Design review of a minibinder against a RidA family protein

The target was a RidA family protein from Cytophagia.

Target sequence: MKSKIVTLALLALFCFSCEMEDDDHQETSKEVTRFDREGSSILKGVKVPAGADMYFASGIVANPKDASKPAGDRERFGDTYEQSVSALKRIEEYLGEEGLSLKDVVAMKVYVAPDPLNDNKPDFDGWFKAYAEFFNNETNPNKVARSTIGVYTLVNPDMLVEVEVRAVYP

Starting binder sequence: KKYSVEEANEYRKYLFKELLKLIKEYYEEKGEEPPFSEEELANGSTALSDYPEELQILLQELAPEKFEEFFEKRQ

Predicted complex (target, then binder):
């Protein structure tokens, strides 16, 4: 009987002196956890802590490479690589308006349309080349959680890639 | 099978007109205006995800049909 009373008192004292409830610093400095996948250009996954603010971007497509070309002309927007670089630069600009950078991106969905000049198949290698210039490199070492999917078309057939990102505010 | 630049450019112009027609008909049946103008679409101002999921499905169904019509059934 005496040991049970002492045990309850110790639990009460532990609860009152709980160092785990010194959470103000941890809650104000909570960070995203990036679960790496060794040998991969993308993450296994991402854990976003409770209470973190997130930015959910709409899908972004390229700006014209040469706006003087008519609609349908290959040279107007370029190939999948060129369009992917343009789209990622646009994403970087829009994130910057929110005080974010590409380093804050945690997740991505990528839609790749067929290119008649690529045997009417999606040019995934063009996209992968662009991705490597913006993620998982010396300038931005971060990887993201990513899905890359072939589609039959985007809304404008001149568009070969659309990129949708999710970011977490620091 | 490879296609020439000229064939590809003409196909993309053809497909754009067909997709735009579907978009206009979809919103007309709903008594609504499309969210983007033809100029905005042509300039790459829109993304597929900007449209209702039902319309996205219809566009995905139409595109392979129009590819076949342009390249295969014309022969």
């Amino acid at each position: 009987m005496k040991s049970k009373i002492v045990t309850l008192a110790l639990l009460a004292l532990f609860c009152f002196s709980c160092e785990m409830e010194d959470d103000d610093h941890q809650e104000t400095s909570k960070e995203v956890t990036r679960f790496d996948r060794e040998g991969s250009s993308i993450l296994k996954g991402v854990k976003v802590p409770a209470g973190a603010d997130m930015y959910f971007a709409s899908g972004i497509v390229a700006n014209p490479k040469d706006a003087s070309k008519p609609a349908g002309d290959r040279e107007r927007f370029g190939d999948t690589y060129e369009q992917s670089v343009s789209a990622l630069k646009r994403i970087e600009e829009y994130l910057g308006e929110e005080g974010l950078s590409l380093k804050d991106v945690v997740a991505m969905k990528v839609y790749v349309a067929p290119d008649p000049l690529n045997d009417n198949k999606p040019d995934f290698d063009g996209w992968f080349k662009a991705y490597a210039e913006f993620f998982n490199n010396e300038t931005n070492p971060n990887k993201v959680a990513r899905s890359t999917i072939g589609v039959y078309t985007l809304v404008n057939p001149d568009m070969l890639v659309e990129v949708e990102v999710r970011a977490v505010y620091p | 099978k490879k296609y020439s630049v000229e064939e590809a450019n003409e196909y993309r112009k053809y497909l754009f007109k067909e997709l735009l027609k579907l978009i206009k008909e979809y919103y007309e049946e709903k008594g609504e205006e499309p969210p983007f103008s033809e100029e905005e679409l042509a300039n790459g101002s829109t993304a597929l995800s900007d449209y209702p999921e039902e319309l996205q499905i219809l566009l995905q169904e139409l595109a392979p049909e129009k590819f076949e019509e342009f390249f295969e059934k014309r022969q």

All structures and changes in binding described here were predicted by computation, and none was confirmed by measurement.

In the first step, changing the binder's Lys1 to Arg, Ala8 to Phe and Leu41 to Phe was predicted to weaken binding greatly. Ala8, in the first helix, had rested against the target's Pro116 and Leu117, while the backbone of Leu41, in the second, had hydrogen-bonded to the target's Asn156. Lys1 had hardly made contact. The variant could not be placed reliably on the target, so crowding by the new rings was only a possible explanation.

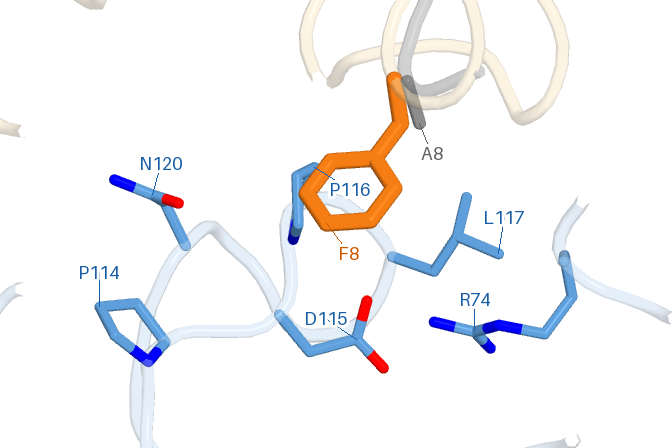
Ala8 to Phe, overlaid on the earlier pose near target Pro116 and Leu117, with the old side chain gray, the new one orange and target residues blue. Here and below, any dashes link polar atoms that lie close in one sampled model; the text counts only contacts that most of the models share.

The next step combined Lys1 to Arg, Phe16 to Tyr and Gln60 to His. Predicted affinity fell far below that of the best design so far. Phe16 had lain against the target's Asn156 and Pro157, and Gln60, in the third helix, had hydrogen-bonded to the target backbone at Tyr152 and Thr153. A rigid histidine might not reproduce those bonds, but no dependable pose emerged to show this.

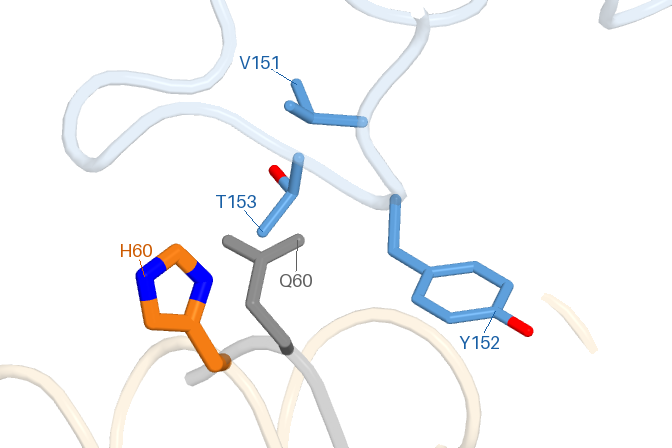
Gln60 to His beside target Val151, Tyr152 and Thr153.

A variant with Leu19 to Val, Asn43 to Asp and Gln60 to Tyr was expected to bind much less tightly. Leu19 had touched the target's Pro157, and Asn43 had hydrogen-bonded to the target's Arg76. Aspartate could in principle pair with that arginine, but the variant also gave up the Gln60 amide. Its binding mode was uncertain, and no single edit could be blamed.

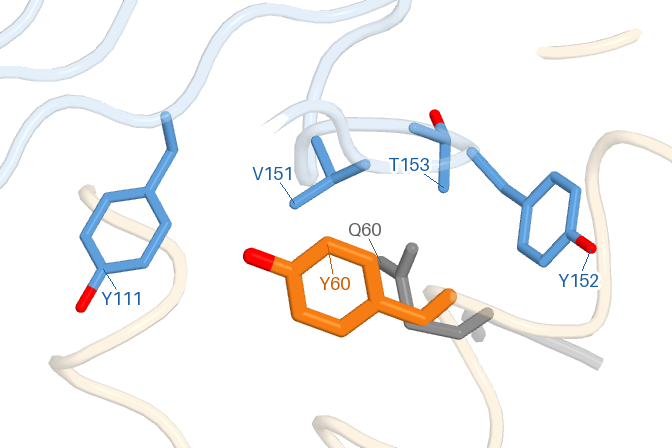
Gln60 to Tyr, overlaid on the earlier pose near target Tyr111, Tyr152 and Thr153.

Gly44 to Ala with Ala63 to Trp performed far worse in the predictions and yielded no trustworthy pose. The loop residue Gly44 had grazed several target residues, including Val61, Phe77 and Met159, and Ala63 had sat against the target's Tyr152 and Thr153. Either site may have lacked room for a larger residue.

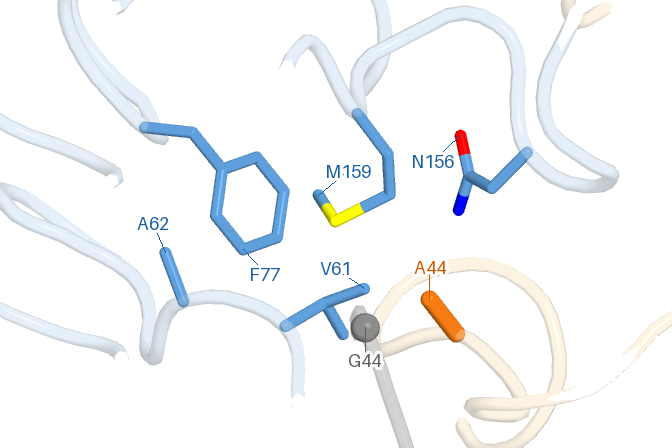
Gly44 to Ala among target Val61, Ala62, Phe77, Asn156 and Met159.

Arg12 to His with Tyr51 to Met was predicted to strengthen binding, and both edits were carried forward. Arg12, in the first helix, had formed a salt bridge with the target's Asp158 but lay near the like-charged Arg74. Histidine hydrogen-bonded to Asp158, kept the contact with target Pro157 and added packing against Gly72 and Pro116. A compact, largely neutral ring plausibly suited this mix of charges. Met51 touched the target's Val155, as tyrosine had.

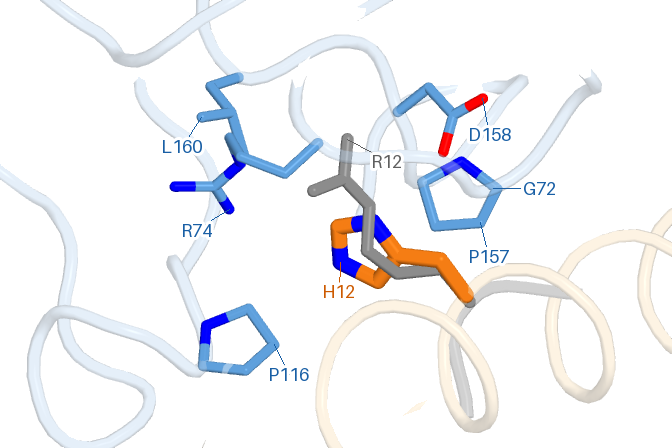
Arg12 to His near target Gly72, Arg74, Pro116, Pro157 and Asp158.

The following step brought Phe16 to Leu, Pro64 to Ile and Glu68 to Lys. Predicted affinity was essentially unchanged, and the edits were not kept. Leu16 still met the target's Asn156 and Pro157, and Ile64 still met its Tyr152, suggesting that other nonpolar side chains could serve. Position 68 made no steady contact either way. The hydrogen bond from His12 to target Asp158 disappeared without an evident net cost.

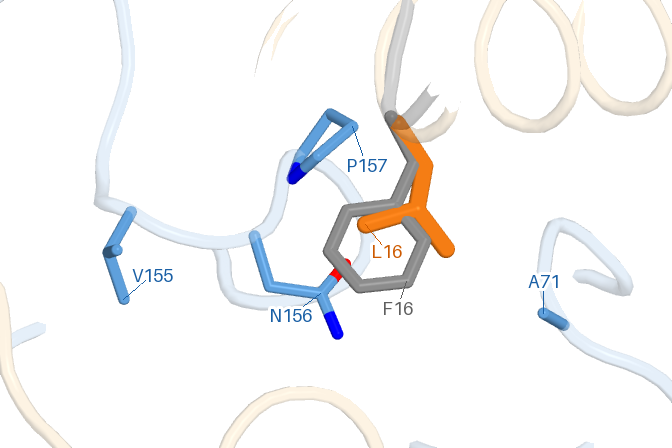
Phe16 to Leu near target Ala71, Asn156 and Pro157.

With Lys1 to Leu, Leu41 to Ser and Leu48 to Val, the binder was expected to hold the target far less tightly. Leu41 had packed against the target's Val155, and Leu48 against its Leu154, with a backbone hydrogen bond to Glu162. Shortening both leucines may have uncovered this hydrophobic patch, although the variant gave no reliable complex to inspect.

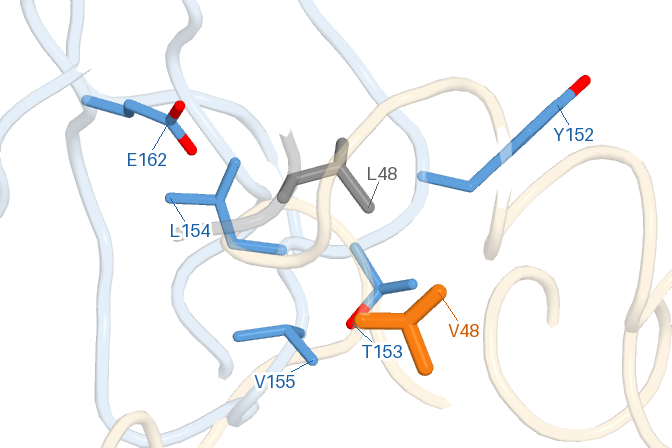
Leu48 to Val, overlaid on the earlier pose near target Leu154, Val155 and Glu162.

Ala47 to Met with Pro64 to Asp performed worse in the model than the best design so far. Met47 reached beyond the target's Glu162 to Gly59, Ile60 and Val61, but the surrounding binder loop lost three hydrogen bonds: Gly44 to target Arg90, Leu48 to Glu162 and Ser49 to Gly59. The extra bulk may have displaced the loop. Asp64 still touched the target's Tyr152, though a charge there could also have been costly.

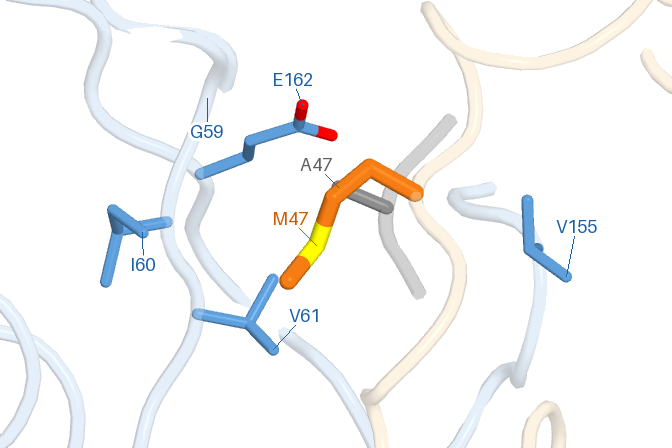
Ala47 to Met beside target Gly59, Ile60, Val61 and Glu162.

Ala8 to His, Phe16 to Met and Leu19 to Thr together were predicted to weaken binding sharply, and left the pose unresolved. These first-helix residues had contacted the target at Pro116 and Leu117, Asn156 and Pro157, and Thr153, respectively. This was another failure with a ring at position 8, consistent with a tight space, but again other edits came with it.

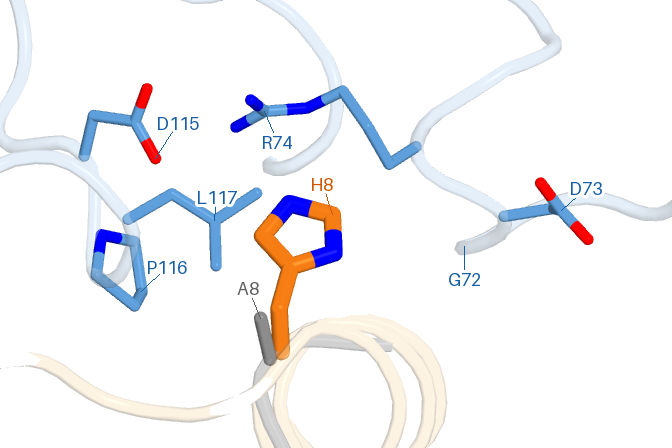
Ala8 to His near target Arg74, Pro116 and Leu117.

Next came Leu19 to Arg, Asn43 to Gln and Met51 back to Tyr. Computed affinity dropped steeply. Arginine put a long, charged side chain where leucine had met the target's Thr153, and glutamine lengthened the amide that had bonded to the target's Arg76. Either might have fitted poorly, but with no credible pose their effects could not be separated from that of restoring tyrosine beside target Val155.

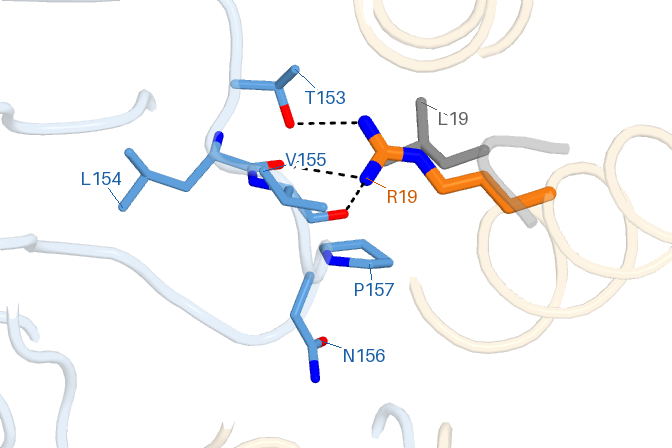
Leu19 to Arg alongside target Thr153 through Pro157.

Taken alone, returning His12 to Arg was expected to make binding much weaker, which isolated the value of histidine. Arginine regained the salt bridge with the target's Asp158 and hydrogen-bonded to its Gly72 backbone, but lost the packing on Pro116 and again approached Arg74. Repulsion and a poorer fit apparently outweighed the salt bridge. His12 stayed.

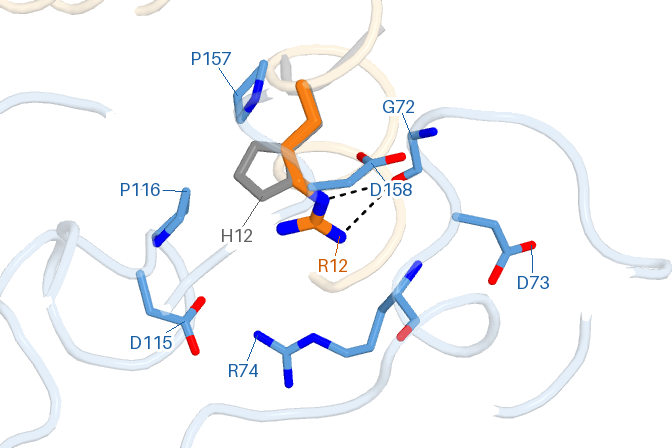
His12 to Arg near target Gly72, Arg74, Pro116 and Asp158.

The variant with Val5 to Ile, Leu19 to Gln and Leu41 to Ile performed better in the predictions and became the best design so far. Gln19 kept leucine's packing on the target's Thr153 and added hydrogen bonds to that residue and to the backbone of Leu154 and Val155. Ile5 extended from the target's Leu117 to Arg74, while Ile41 preserved the earlier contacts. Elsewhere, Phe16 gained contact with target Ala71 and Tyr3 lost it with target Pro116. An amide satisfying exposed backbone groups was a plausible source of the gain, but no edit was tested alone.

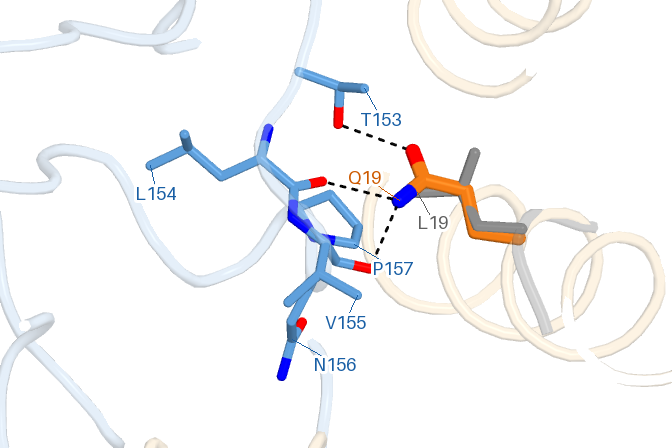
Leu19 to Gln alongside target Thr153, Leu154 and Val155.

Phe16 to Leu, now on its own, was predicted to leave binding about the same. Leucine lost the contact with the target's Ala71 but still covered Asn156 and Pro157, so an aromatic ring seemed unnecessary. Phe16 was retained.

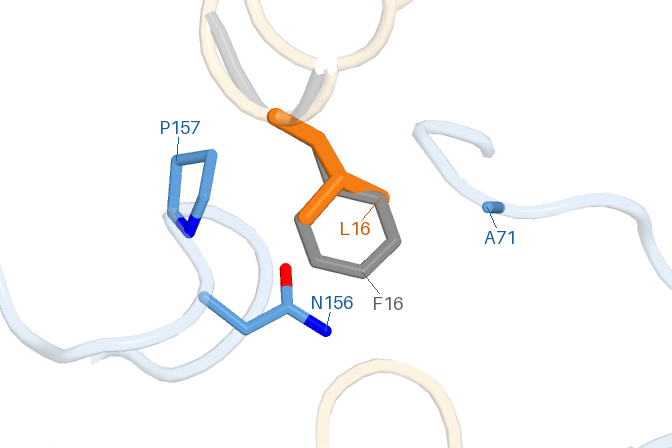
Phe16 to Leu beside target Ala71, Asn156 and Pro157.

Another step joined Gln19 to Arg, Asn43 to Gln and Thr46 to Tyr. Predicted affinity was greatly lowered, and no convincing pose was found. The edits replaced the amides bonded to the target's Thr153 region and Arg76, and added bulk to a loop position that had only brushed the target. Arg19 and Gln43 had again failed together, so their separate effects remained unknown.

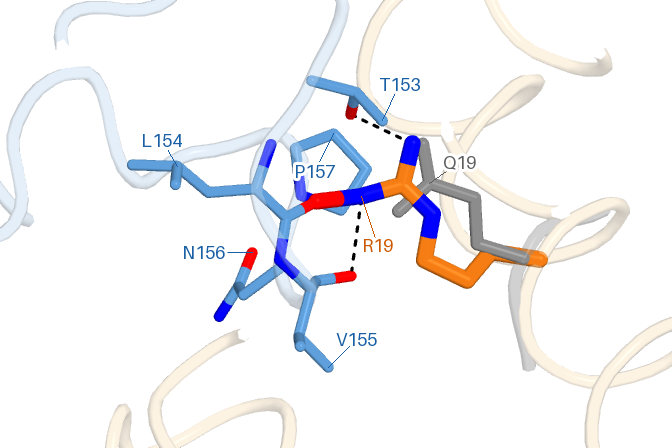
Gln19 to Arg alongside target Thr153 through Pro157.

By itself, Thr46 to Ala was expected to tighten binding, and it was carried forward. Both residues made only glancing contact with the target's Val61 and Val155, so the contacts did not explain the gain. The smaller side chain may have helped the loop settle.

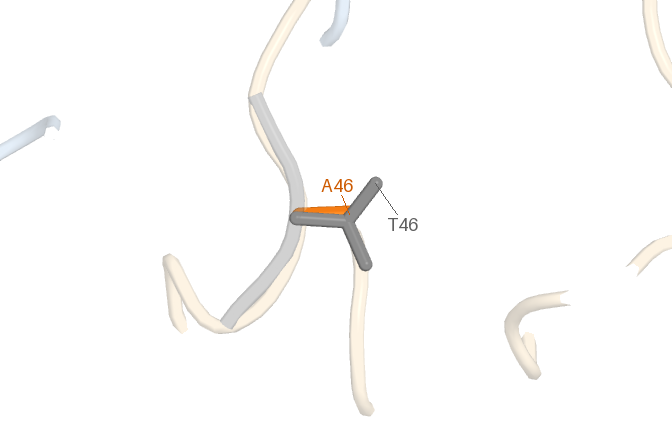
Thr46 to Ala, with no target residue close enough to be drawn.

Asn43 to Trp with Ala47 to Arg performed far worse in the model than the best design so far. Trp43 spread across the target's Pro64, Ala67, Arg76 and Phe77 but gave up the hydrogen bond to Arg76. Arg47 bonded to the target's Gly59 backbone yet brought positive charge near Arg90, which lost its bond to the binder's Gly44. The added contact apparently did not compensate for disrupted polar pairing.

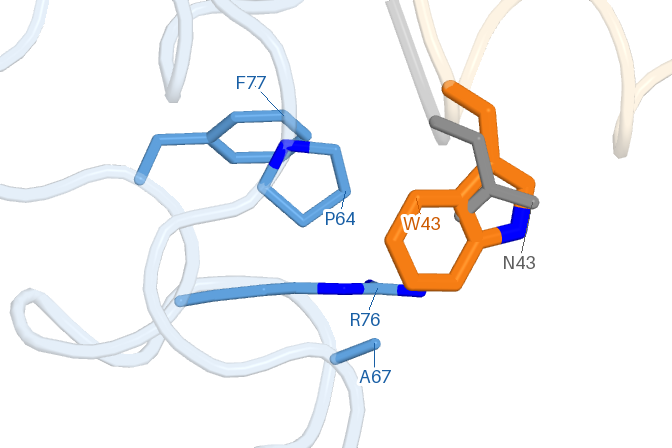
Asn43 to Trp against target Pro64, Ala67, Arg76 and Phe77.

The best design overall carried Val5 to Ile, Arg12 to His, Leu19 to Gln, Leu41 to Ile, Thr46 to Ala and Tyr51 to Met. It was predicted to bind far better than the starting design, with a confidently modelled interface.

Final binder sequence: KKYSIEEANEYHKYLFKEQLKLIKEYYEEKGEEPPFSEEEIANGSAALSDMPEELQILLQELAPEKFEEFFEKRQ

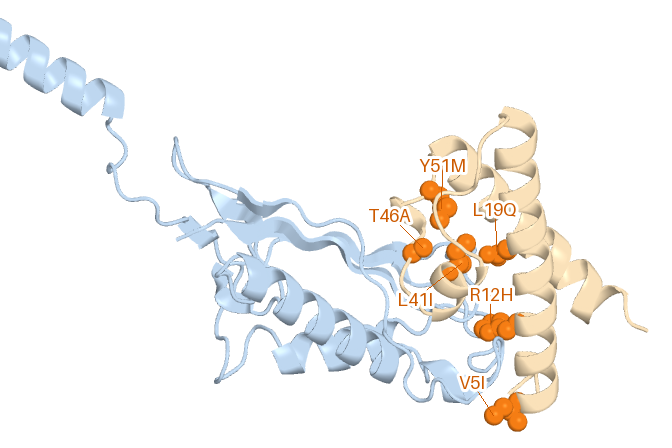
The final complex, with the target pale blue, the binder pale orange and side chains that differ from the start as orange spheres.

The predictions favored a binder built around the target's stretch from Tyr152 to Asp158. That meant neutral amides at binder positions 19 and 60 to meet the target backbone, Phe or Leu at 16 over target Pro157, and hydrophobic side chains at 41, 48 and 51 around target Leu154 and Val155. On the first helix, Ile5 and a small Ala8 covered the target's Leu117, with His12 bonding to its Asp158. The binder's Asn43 paired with target Arg76, while the following loop, with small residues at 44, 46 and 47 and Ser at 49, engaged target Gly59, Arg90 and Glu162.

Only the preferences for His12 and Ala46 and the tolerance of Leu16 rested on single edits; the rest were inferred from contacts and grouped changes. The predictions argued against positive charge near the target's Arg74 and possibly Arg90, against bulk at binder positions 8, 47 and 63, and against trading established hydrogen bonds for a larger contact surface.